The target is nuclear hormone receptor family member nhr-6 from Rhabditida, identified by orthology to a C. elegans protein.

Target sequence, possibly a single domain: MFNDRITSGPSGLQSTTASSDPFGEDKLCAVCSDRAVCQHYGARTCEGCKGFFKRTVQKKAQYVCTGNKNCTIDKRFRSRCQYCRFQKCIAVGMVKEGKL

Starting nanobody, numbered sequentially along the chain: QVQLQESGGGLVQPGGSLRLSCAASGRISDNYNGSWFRQAPGKEREFVAVAYSGGRGTFYADSVQGRFTVSRDDAKNTVYLQMNSLKPEDTAVYYCAIILLRGQLDYKRYWGQGTQVTVSS

Every structure and change in binding described here is computed, not measured.

## Step 1: Val50, Arg56 and Leu105

The binder's Val50 touches target Ala91, its Arg56 touches target Lys69, and its Leu105 lies against target Val57, Lys60 and Phe86. Do Val50→Leu, Arg56→Tyr and Leu105→Glu make a better binder?

No, a far worse one is predicted, with no reliable bound pose. Putting a charge against valine and phenylalanine may be costly, but the three mutations are not separated here.

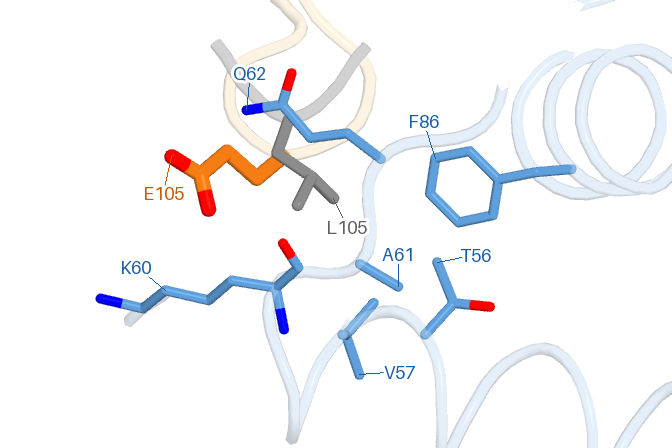
Leu105→Glu near target Val57, Lys60 and Phe86, with the old side chain gray, the new one orange and target residues blue. These views use one predicted model apiece and draw its polar contacts as dashes; the text counts only contacts that most of the models share.

## Step 2: Arg109

In CDR3, Arg109 hydrogen-bonds to the backbone of target Ile90. Compared with the starting design, does Arg109→Phe improve binding?

Yes, predicted binding improves, and the mutation is kept. The ring meets target Ile90, Gly93 and Val95, a nonpolar patch that probably suits it better than a charged group. Binder Tyr107 gains a hydrogen bond to the backbone of target Met94, while binder Glu44 loses one to target Gln39.

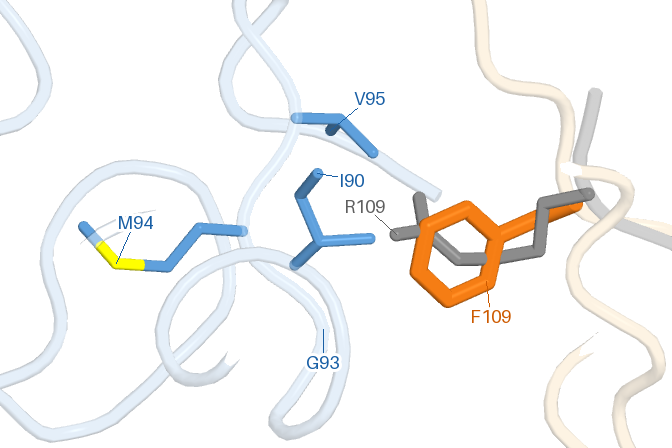
Arg109→Phe beside target Ile90, Gly93 and Val95.

## Step 3: Phe59, Leu101 and Phe109

The binder's Phe59 rests on target Lys88, its Leu101 grazes target Ile90, and its Phe109 covers target Ile90, Gly93 and Val95. Are Phe59→Trp, Leu101→Phe and Phe109→Leu together harmful or helpful?

Helpful, the prediction suggests, and all three carry forward. The pose shifts: Trp59 spans target Lys88, Ala91 and Val92, Phe101 settles against target Ile90, and Leu109 keeps target Gly93 and Val95. Binder Arg56 gains a hydrogen bond to target Tyr83, while binder Gln104 loses one to target Tyr63. The larger rings may bury more surface, though no single mutation can be credited.

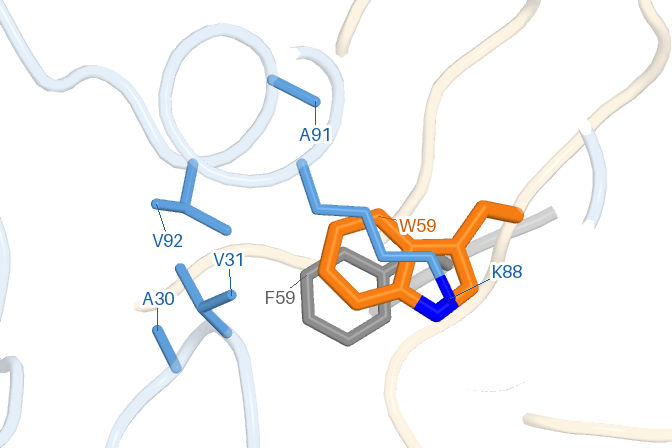
Phe59→Trp beside target Lys88, Ala91 and Val92.

## Step 4: Ile99

Binder Ile99 sits against target Ile90. Would Ile99→Leu be a gain or a loss for binding?

A large predicted loss, leaving no convincing complex. The two side chains match in size and greasiness, so leucine's different branching may fit poorly here.

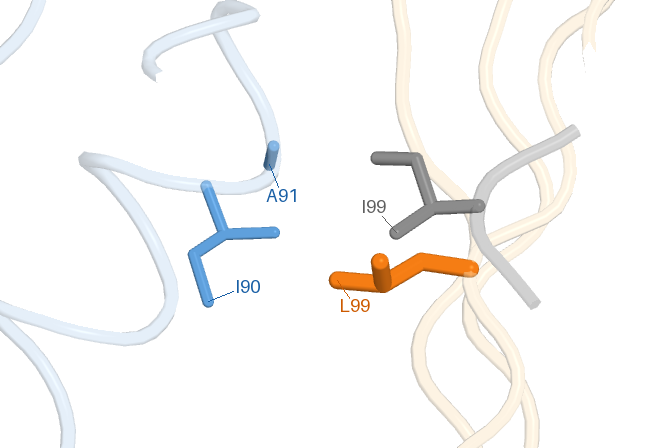
Ile99→Leu near target Ile90 and Ala91.

## Step 5: Leu105

Consider Leu105→Thr, at a CDR3 residue touching target Lys60 and Phe86. Does it raise, lower or preserve binding?

It preserves predicted binding and is not adopted. Threonine keeps both contacts, adds target Thr56 and makes a backbone hydrogen bond to target Lys99. A smaller, uncharged side chain seems sufficient.

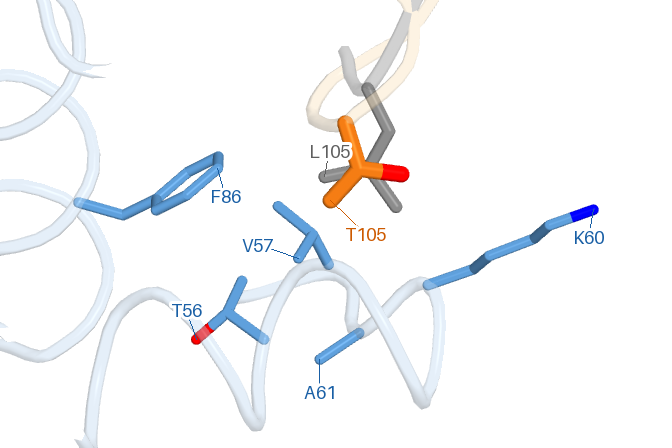
Leu105→Thr among target Thr56, Lys60 and Phe86.

## Step 6: Asp106

Binder Asp106 has no consistent contact with the target. If we make Asp106→Met, do we lose affinity?

No, computed affinity holds about level, and the best design so far stands. Methionine only brushes target Leu100, probably too lightly to matter.

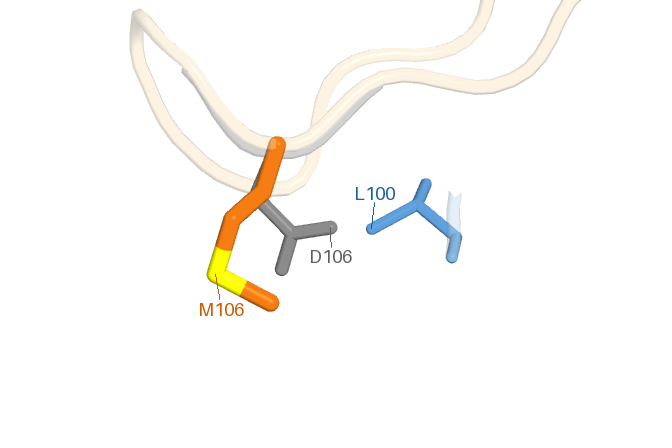
Asp106→Met near target Leu100.

## Step 7: Thr58 and Leu105

The binder's Thr58 grazes target Asn70, and its Leu105 contacts target Lys60 and Phe86. Do Thr58→Tyr and Leu105→Glu make a better binder?

No, the modelled binder is far worse and cannot be placed reliably. Glu105 is shared with step 1, which casts suspicion on it, although neither step tests it alone.

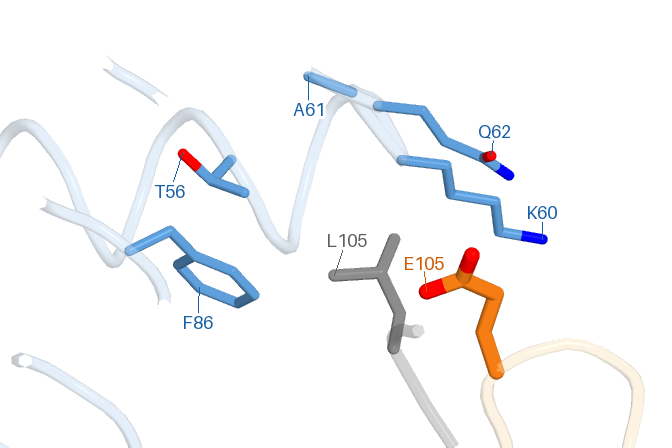
Leu105→Glu, laid onto the earlier pose, near target Lys60 and Phe86.

## Step 8: Thr58 and Asp106

Binder Thr58 just reaches target Asn70, while binder Asp106 has no steady target partner. Against the best design so far, do Thr58→Arg and Asp106→Leu improve binding?

No, predicted binding declines sharply, and no dependable pose emerges. The sparse contacts of the old residues do not explain this.

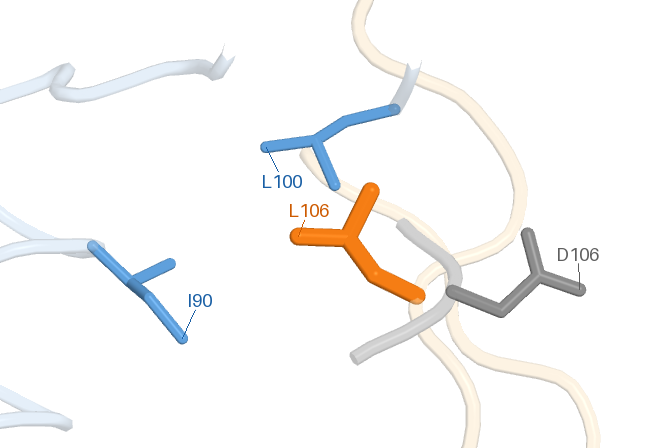
Asp106→Leu, laid onto the earlier pose, near target Ile90 and Leu100.

## Step 9: Trp59

In CDR2, Trp59 lies across target Lys88, Ala91 and Val92. Is Trp59→Glu harmful or helpful?

Harmful, according to the prediction. Glutamate forms a salt bridge with target Lys88 but gives up the other two residues, and binder Arg56 loses its hydrogen bond to target Tyr83. The charge pair apparently cannot replace broad nonpolar coverage of this helix.

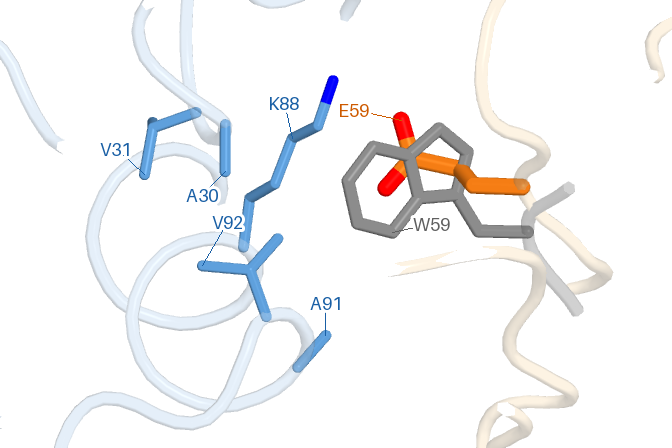
Trp59→Glu beside target Lys88, Ala91 and Val92.

## Step 10: Arg56

Binder Arg56 leans on target Lys69 and hydrogen-bonds to target Tyr83 and Gln87. Would Arg56→Tyr be a gain or a loss?

Neither one is predicted, so arginine stays. Tyrosine keeps the contact with target Lys69 without either hydrogen bond, suggesting that those bonds add little net benefit.

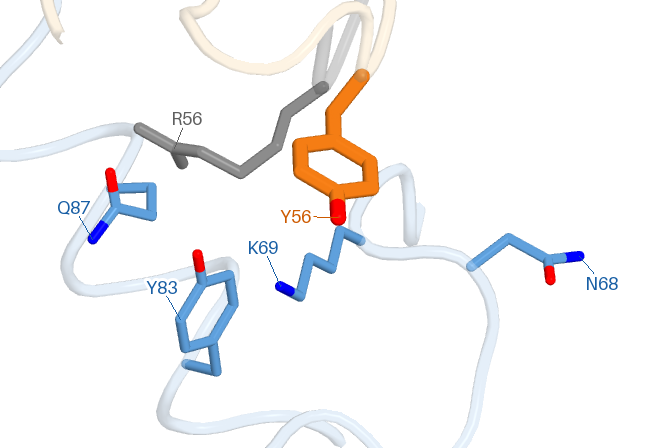
Arg56→Tyr near target Lys69, Tyr83 and Gln87.

## Step 11: Tyr107

Consider Tyr107→Arg, which replaces a binder residue that touches target Ile90 and hydrogen-bonds to the backbone of target Met94. Does it raise, lower or preserve binding?

It lowers predicted binding greatly, leaving no trustworthy pose. A flexible, charged side chain is probably a poor substitute for a ring in these hydrophobic surroundings.

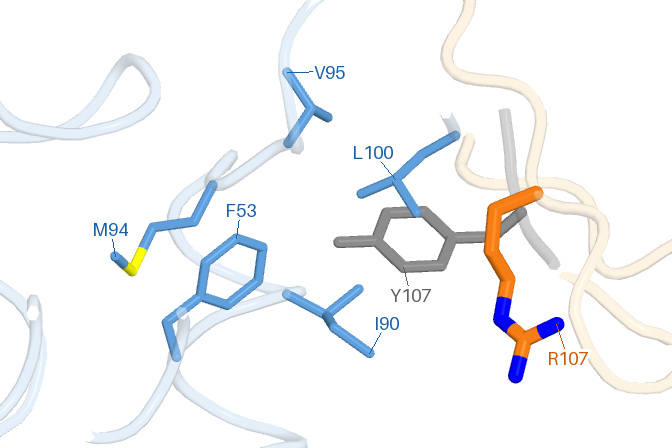
Tyr107→Arg, laid onto the earlier pose, near target Phe53, Ile90 and Met94.

## Step 12: Thr58 and Tyr107

Binder Thr58 skims target Asn70, while binder Tyr107 engages target Ile90 and Met94. If we make Thr58→Ile and Tyr107→Phe, do we lose affinity?

Yes, expected affinity falls. Ile58 makes no lasting contact, and Phe107 meets target Phe53, Ile90 and Val95 but lacks the hydrogen bond to target Met94. The missing hydroxyl is a plausible cause, though Ile58 may contribute.

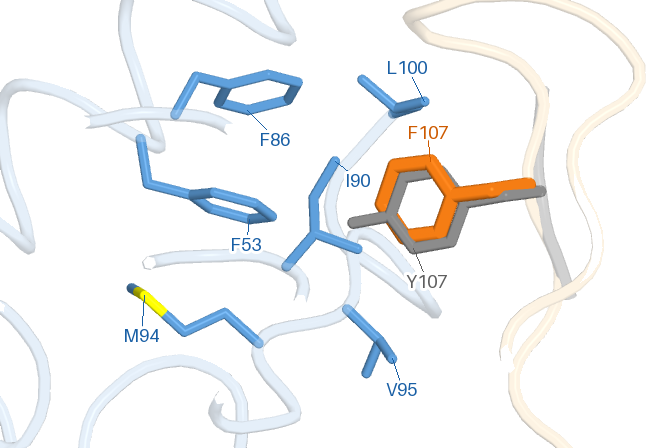
Tyr107→Phe among target Phe53, Ile90, Met94 and Val95.

## Step 13: Ile99

Binder Ile99 rests against target Ile90. Does Ile99→Ser make a better binder?

No, it is predicted to be about the same, and isoleucine stays. Serine hardly reaches target Ile90, so that contact looks dispensable. Leucine's problem in step 4 was therefore more likely awkward shape than lost packing.

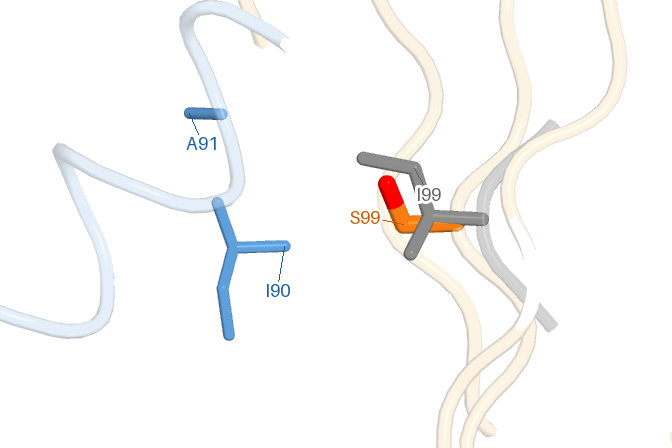
Ile99→Ser near target Ile90 and Ala91.

## Step 14: Leu105

Binder Leu105 lies against target Lys60 and Phe86. Compared with the best design so far, does Leu105→Asp improve binding?

No, computed binding drops steeply, with no credible pose. Since threonine is tolerated, the likely trouble is stripping water from a negative charge beside target Phe86, despite the nearby lysine. Both Glu105 variants fit this reading.

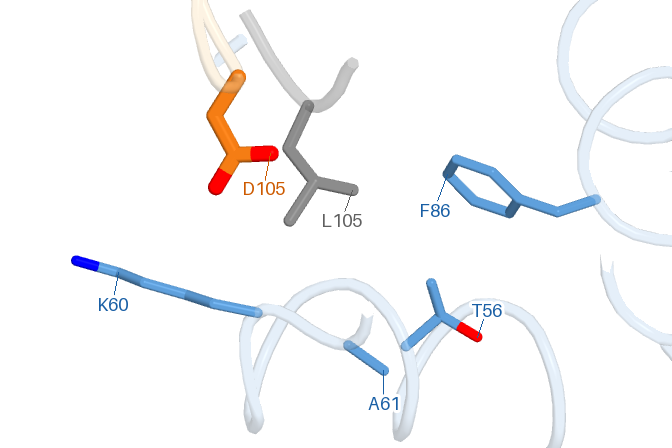
Leu105→Asp, laid onto the earlier pose, near target Lys60 and Phe86.

## Step 15: Trp59, Tyr107 and Leu109

The binder's Trp59 covers target Lys88, Ala91 and Val92, its Tyr107 engages target Ile90 and Met94, and its Leu109 touches target Gly93 and Val95. Are Trp59→Phe, Tyr107→Phe and Leu109→Ile harmful or helpful?

Very harmful, the prediction indicates. In a shifted pose, Phe59 retains only target Lys88, Phe107 retains only target Ile90, and Ile109 has no steady contact. Each mutation looks conservative, but their losses may add up.

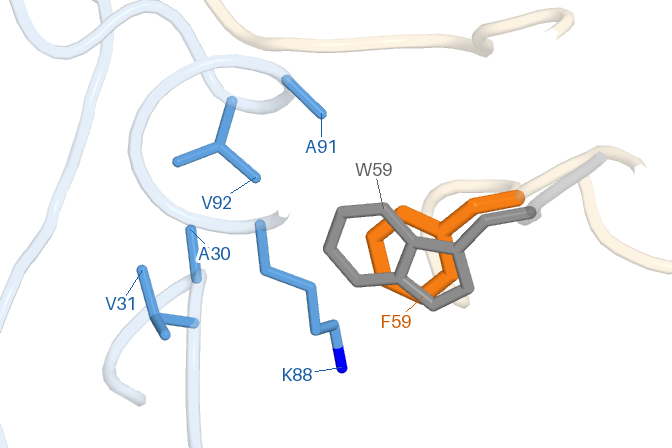
Trp59→Phe beside target Lys88, Ala91 and Val92.

## Step 16: Leu105 and Leu109

The binder's Leu105 contacts target Lys60 and Phe86, and its Leu109 contacts target Gly93 and Val95. Would Leu105→Thr with Leu109→Phe be a gain or a loss?

A predicted gain, and both are kept. Thr105 adds target Thr56, and Phe109 adds target Ile90, which binder Ile99 releases. Binder Gln104 regains its hydrogen bond to the backbone of target Tyr63 and meets target Tyr83, as it also does in step 5. Because Thr105 alone is neutral, Phe109 probably makes the difference, at least in this combination.

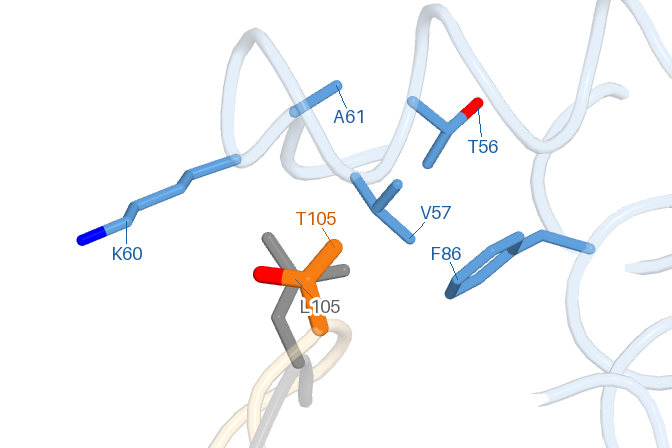
Leu105→Thr among target Thr56, Lys60 and Phe86.

## What the predictions favor

The best design overall comes from step 16. It carries Phe59→Trp, Leu101→Phe, Leu105→Thr and Arg109→Phe, and is predicted to bind far better than the start, with a confidently modelled interface.

Final sequence: QVQLQESGGGLVQPGGSLRLSCAASGRISDNYNGSWFRQAPGKEREFVAVAYSGGRGTWYADSVQGRFTVSRDDAKNTVYLQMNSLKPEDTAVYYCAIILFRGQTDYKFYWGQGTQVTVSS

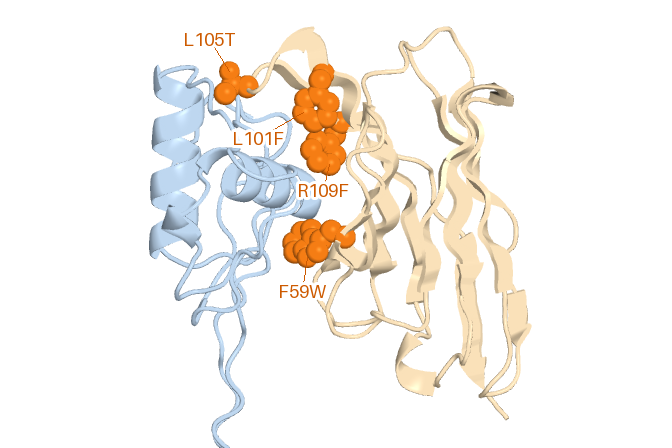
The final complex, with the target pale blue, the binder pale orange and side chains that differ from the start as orange spheres.

The predictions favor aromatic coverage of the target from Lys88 to Val95. On the binder, that means tryptophan at 59, phenylalanine at 109, and tyrosine at 107, which both packs and hydrogen-bonds to the target backbone. Binder Phe101 joins this cluster and framework Phe37 and Phe47 flank it, though none is tested alone. Binder position 105, facing target Lys60 and Phe86, favors an uncharged residue such as threonine or leucine.

The binder tolerates Tyr56, Ser99 or Met106 without predicted gain. The predictions disfavor acidic residues at binder positions 59 and 105, arginine at 107 and leucine at 99. Every variant that replaces binder Thr58 or introduces Phe107 also fares worse, although always in company with other mutations.